# A nanobody against an ACT domain-containing protein from Dyella

The starting design was a nanobody (VHH) of 121 residues, modelled against a largely helical surface of an ACT domain-containing protein from Dyella. All structures and binding outcomes described here came from computation, and none was measured.

Target sequence: MPMIRMRISGDHDKLDTLINAIRGIDGIEHVEDVDEESMDEMRDDSSSSELVDDNQGDVVRVEIEAPQKKVELVRNVALLASRELDIAVEFVDEF

Starting nanobody sequence: QVQLQESGGGLEQPGGSLRLSCATSGVIGDFVAMGWYRQAPGKQRELVATFLGTRPPLYADFVEGRFTISRDNAKNTVYLQMNGLRPEDTAVYYCHAAILDAETLIMNEYWGQGTQVTVSS

Residues are numbered sequentially along each chain, without an antibody numbering scheme. The nanobody's CDR1 lay along the target helix running through E72 to L85, with D30 against L73, V32 against N76, V77 and L80, and A33 against L80. In CDR2, L52 met the target's A21 and A81, L58 met L85, and T54 made a hydrogen bond to the backbone of G24. From CDR3, L100 reached the target's E72 and L73, L105 reached E72, M107 covered N76 and L80, and E109 formed a salt bridge with R83. The framework residue Y37 was hydrogen-bonded to the target's E84.

Each variant carried one replacement in the nanobody and was compared with the best design so far.

1. Introduced into the starting design, L105D did not appreciably alter predicted binding. This CDR3 leucine had rested against the target's E72, and the aspartate did likewise, while the nanobody's P56 came into contact with the target's N20. Placing one acid beside another might have carried a cost, so the tolerance suggested a site open to solvent. The replacement was not kept.

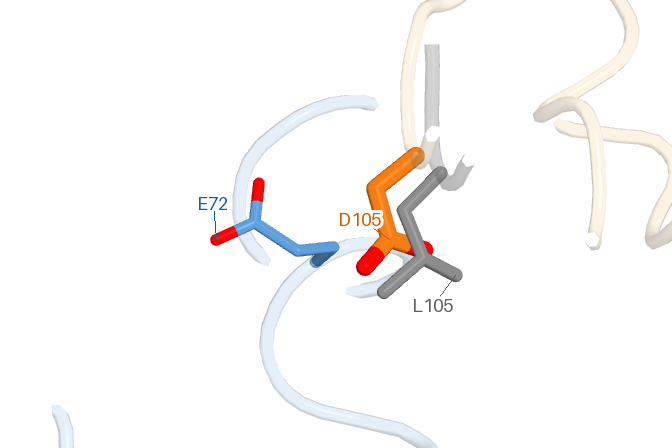
L105D beside the target's E72, with the old side chain in gray, the new one in orange and target residues in blue. In every panel, a dashed line is a polar contact in that particular model; only those that persist from model to model count as bonds in the text.

2. M107S was expected to lower affinity for the target. The CDR3 methionine had stretched across the target's N76 and L80, whereas serine only grazed N76. The nanobody's L52 also lost touch with the target's A81. A short, polar side chain was probably a poor substitute for a nonpolar one on this part of the helix, and methionine stayed.

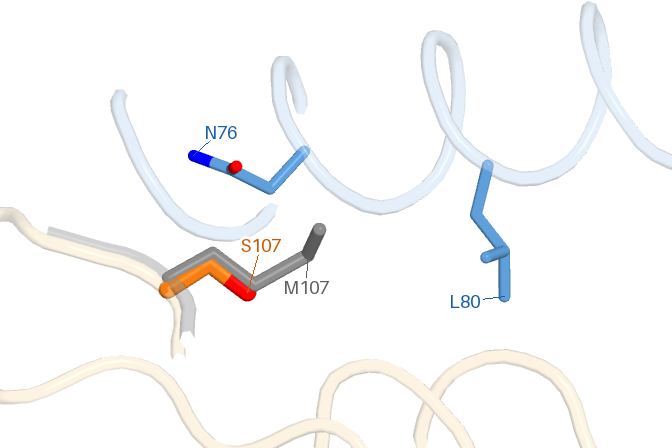
M107S with the target's N76 and L80.

3. For T54Q, the model gave severely impaired binding. Threonine in CDR2 had formed a hydrogen bond with the backbone of the target's G24, and glutamine lay against G24 without making that bond. Such bonds depend closely on distance and angle, and the longer side chain may have been unable to place its polar end suitably. Threonine was retained.

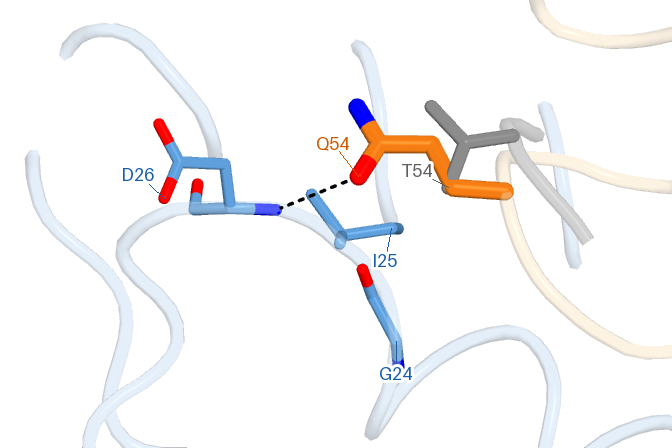
T54Q with the target's G24, I25 and D26.

4. Placed in the starting design, M107E greatly weakened predicted binding. The model could not settle on a reliable arrangement of the complex, so no contacts could be assigned to the glutamate. Methionine had covered the target's N76 and L80, and one plausible reading was that a charge was even less welcome there than serine, given the cost of stripping water from a carboxylate. The starting design remained the best so far.

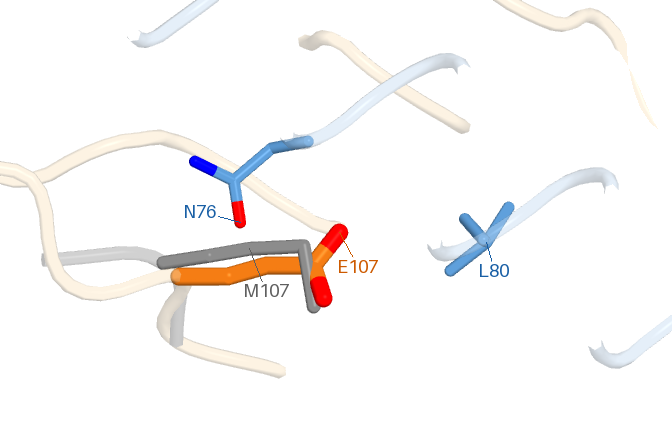
M107E near the target's N76 and L80, with the variant laid onto the earlier design's pose.

5. P56F was expected to raise affinity for the target. The CDR2 proline had made no consistent contact, but phenylalanine spread over the target's T17, N20 and A21. Nearby, the nanobody's R55 gained a hydrogen bond to the backbone of G24 as T54 lost its own, and L52 parted from the target's A81. The broad ring, covering a helical patch that had been little used, apparently outweighed these losses. This variant became the best design so far.

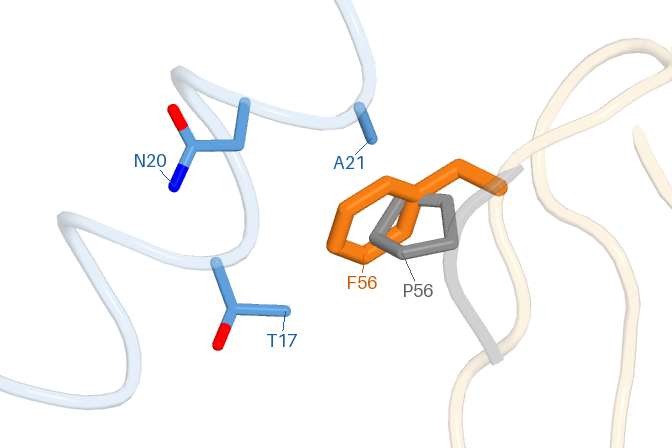
P56F with the target's T17, N20 and A21.

6. The prediction for A33G was improved binding. Alanine in CDR1 had pressed against the target's L80, which glycine scarcely reached, but the nanobody's L52 now contacted both L80 and A81. Removing a methyl group may have let the surfaces settle together, so that a neighboring residue gained more than position 33 gave up. The replacement was carried forward, making P56F/A33G the best design so far.

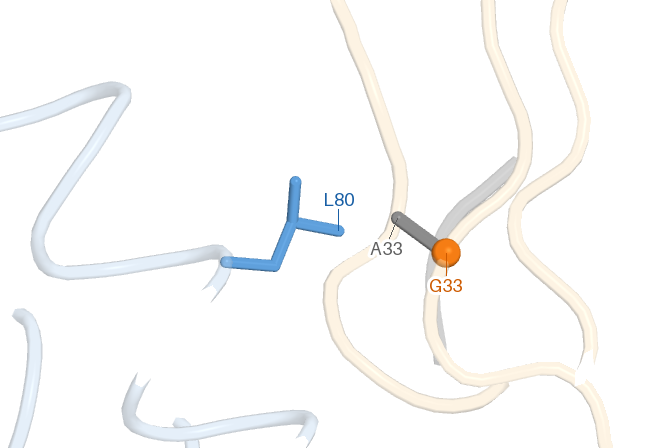
A33G beside the target's L80.

7. Introduced into P56F/A33G, F56Y left predicted binding about the same. Tyrosine covered the target's T17, N20 and A21 just as phenylalanine had. The shared aromatic ring seemed to be the useful feature, with the hydroxyl adding no evident benefit or penalty. Phenylalanine stayed.

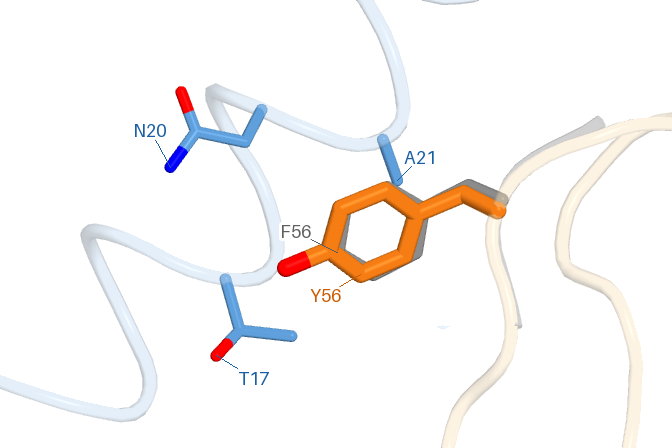
F56Y with the target's T17, N20 and A21.

8. L100M was expected to leave affinity essentially intact. At this CDR3 position, both leucine and methionine lay against the target's E72 and L73. The two side chains are nonpolar and similar in volume, and the site apparently did not distinguish a branched shape from a flexible, unbranched one. The replacement was not adopted.

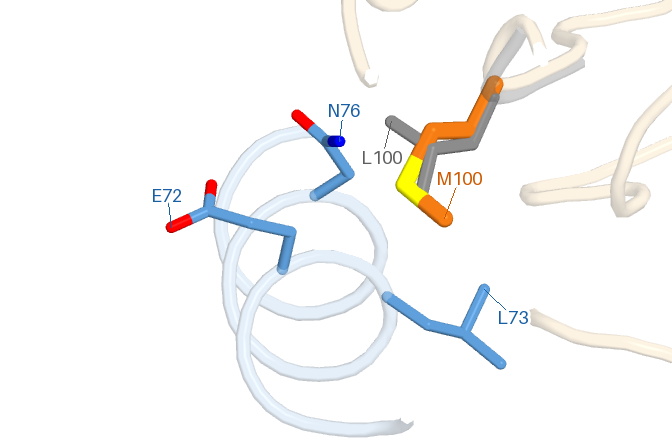
L100M with the target's E72, L73 and N76.

9. For M107V, the model gave largely unaltered binding. In the best design so far, methionine contacted the target's N76 but no longer L80, and valine preserved the N76 contact. Set beside serine and glutamate, this suggested that nonpolar character mattered more than length, although those variants had been made in the starting design and the comparison was therefore imperfect. Methionine was retained.

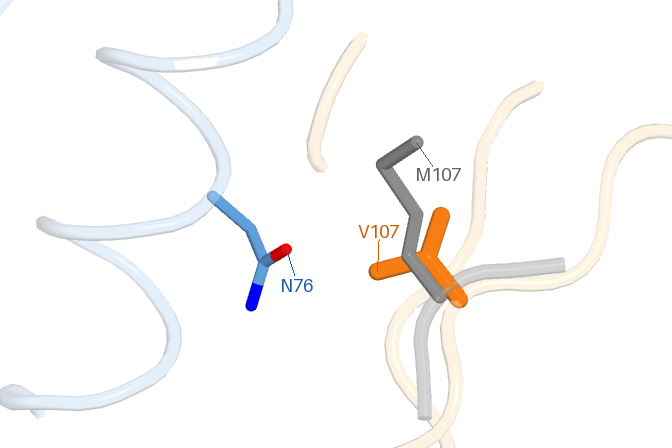
M107V beside the target's N76.

10. Added to the best design so far, P57R made little difference to predicted binding. Neither proline nor arginine at this CDR2 position held a lasting contact with the target. Elsewhere in the loop, T54 came against the target's D26 and formed a hydrogen bond to its backbone, while R55 bonded to the backbone of the target's R23. These new bonds brought no clear net gain, for reasons the contacts did not reveal, and the replacement was dropped.

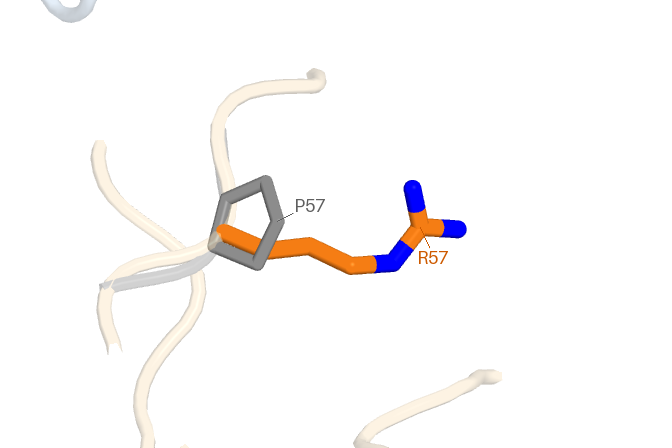
P57R, with no target residue close enough to be drawn.

11. I106P was expected to leave affinity roughly where it was. The CDR3 isoleucine had no stable contact, and proline only brushed the target's N76. The adjacent M107 gained a backbone hydrogen bond to N76 and recovered its contact with L80. Proline restricts the backbone and may have repositioned the loop, but the added contacts yielded no clear predicted advantage. Isoleucine stayed.

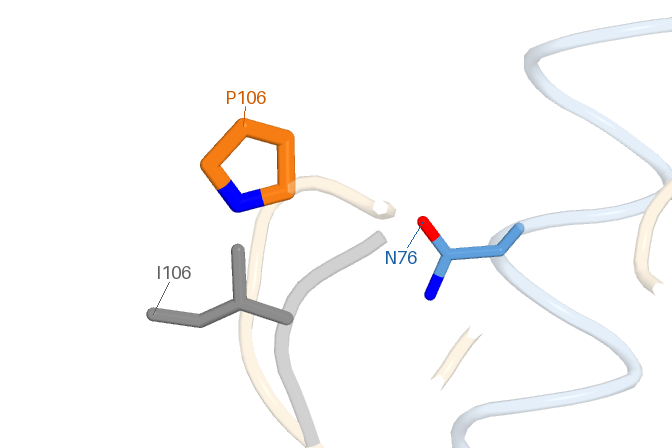
I106P near the target's N76, with the old binder laid onto the new pose.

12. The prediction for F56I was impaired binding. Isoleucine still touched the target's N20 and A21 but no longer reached T17. The nanobody's R55 also lost a salt bridge to the target's D26 that was present in the best design so far. Since phenylalanine and tyrosine had fared alike, the patch appeared to need the breadth of an aromatic ring as well as a nonpolar surface. Phenylalanine was kept.

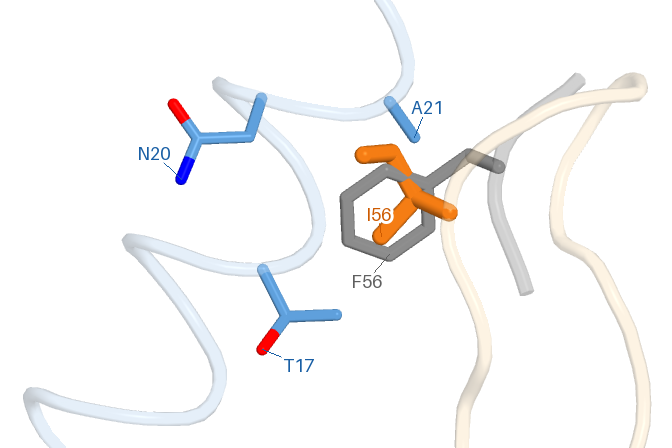
F56I with the target's T17, N20 and A21.

13. Placed in the best design so far, M34L had no appreciable effect on predicted binding. This CDR1 residue made no regular contact with the target as either methionine or leucine. The position usually faces the core of a nanobody, where a conservative exchange could plausibly leave the binding surface undisturbed. The variant was not carried forward.

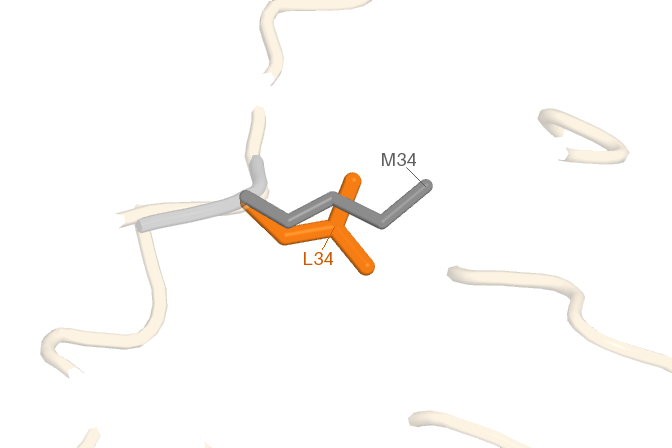
M34L, with no target residue near enough to be shown.

14. D30E was expected to leave affinity much the same. Aspartate in CDR1 had rested against the target's L73, and the longer glutamate kept that contact while forming a salt bridge with K70. Ion pairs near solvent often contribute little, because both charges are already well hydrated, and that may have been the case here. Aspartate was retained.

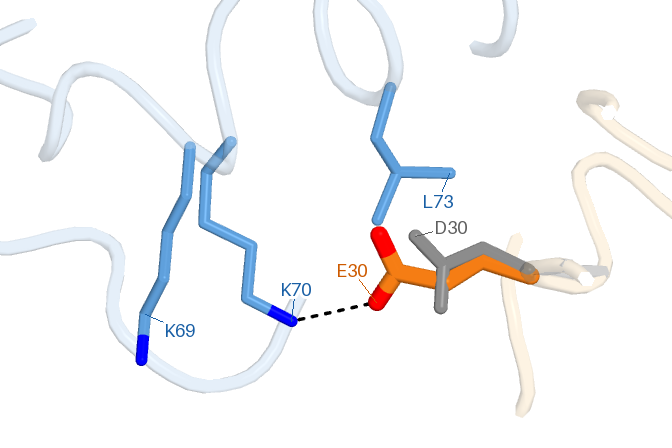
D30E with the target's K69, K70 and L73.

15. For L52W, the model gave poorer binding. The CDR2 leucine had sat against the target's A21, L80 and A81, and tryptophan extended this footprint to E84 and L85. At the same time, the nanobody's framework residue L47 lost its contact with E84, and L58 lost its contact with L85. The bulky indole seemed to displace neighbors that already served those target residues well. Leucine stayed.

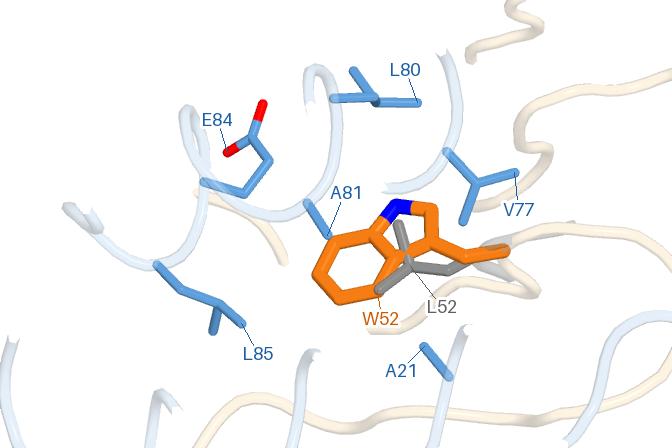
L52W with the target's A21, V77, L80, A81, E84 and L85.

16. Introduced into the best design so far, A98Y weakened predicted binding. Alanine at the base of CDR3 had only just reached the target's L80, whereas tyrosine lay firmly against it. The contacts alone did not explain the decline, although crowding around L80 would be consistent with the results of A33G and L52W. The replacement was not kept.

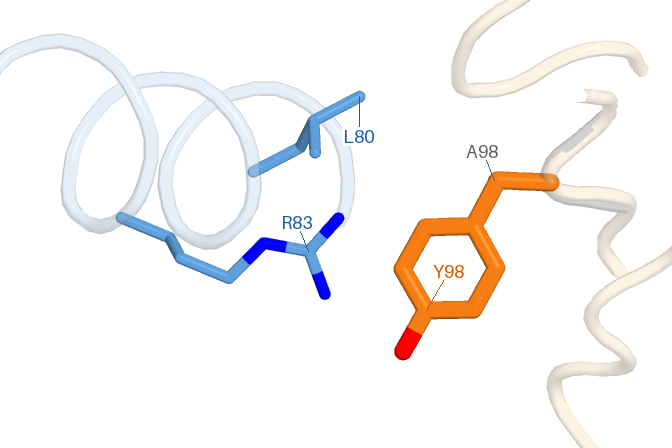
A98Y with the target's L80 and R83.

The best design overall was P56F/A33G. Its predicted binding was far better than that of the starting design, and its interface was modelled with confidence.

Final nanobody sequence: QVQLQESGGGLEQPGGSLRLSCATSGVIGDFVGMGWYRQAPGKQRELVATFLGTRFPLYADFVEGRFTISRDNAKNTVYLQMNGLRPEDTAVYYCHAAILDAETLIMNEYWGQGTQVTVSS

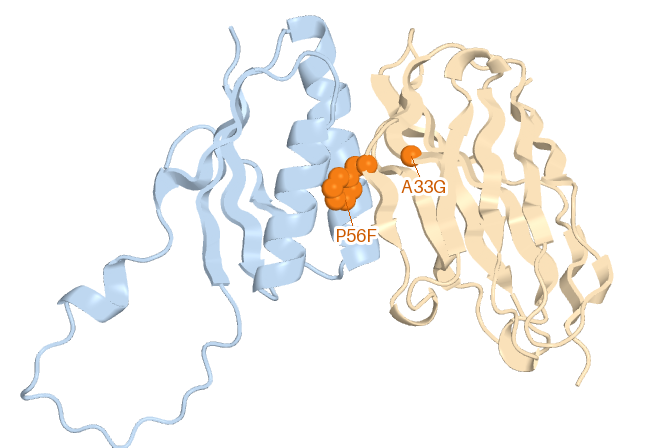
The whole final complex, with the target in pale blue, the nanobody in pale orange and the side chains that differ from the start as orange spheres.

The predictions favored a binder that fitted closely around the target's L80 and covered the neighboring helix with an aromatic ring. At nanobody position 56, phenylalanine or tyrosine served the target's T17, N20 and A21 better than isoleucine, and phenylalanine also outperformed proline. Around L80, the preferred combination was glycine at 33, leucine at 52 and alanine at 98, with V32 alongside. Position 107, facing the target's N76, suited a nonpolar methionine or valine, and position 100 accepted leucine or methionine against E72 and L73.

The modelled interface also rested on the nanobody's Y37 and L47 at the target's E84, L58 at L85, and salt bridges from R55 to D26 and from E109 to R83, though none of these positions was varied. The replacements tried at 30, 34, 57, 105 and 106 were tolerated, but extra hydrogen bonds or an extra salt bridge did not by themselves improve predicted binding. The predictions argued against large aromatic side chains at 52 or 98, serine or especially glutamate at 107, and glutamine in place of the compact threonine at 54.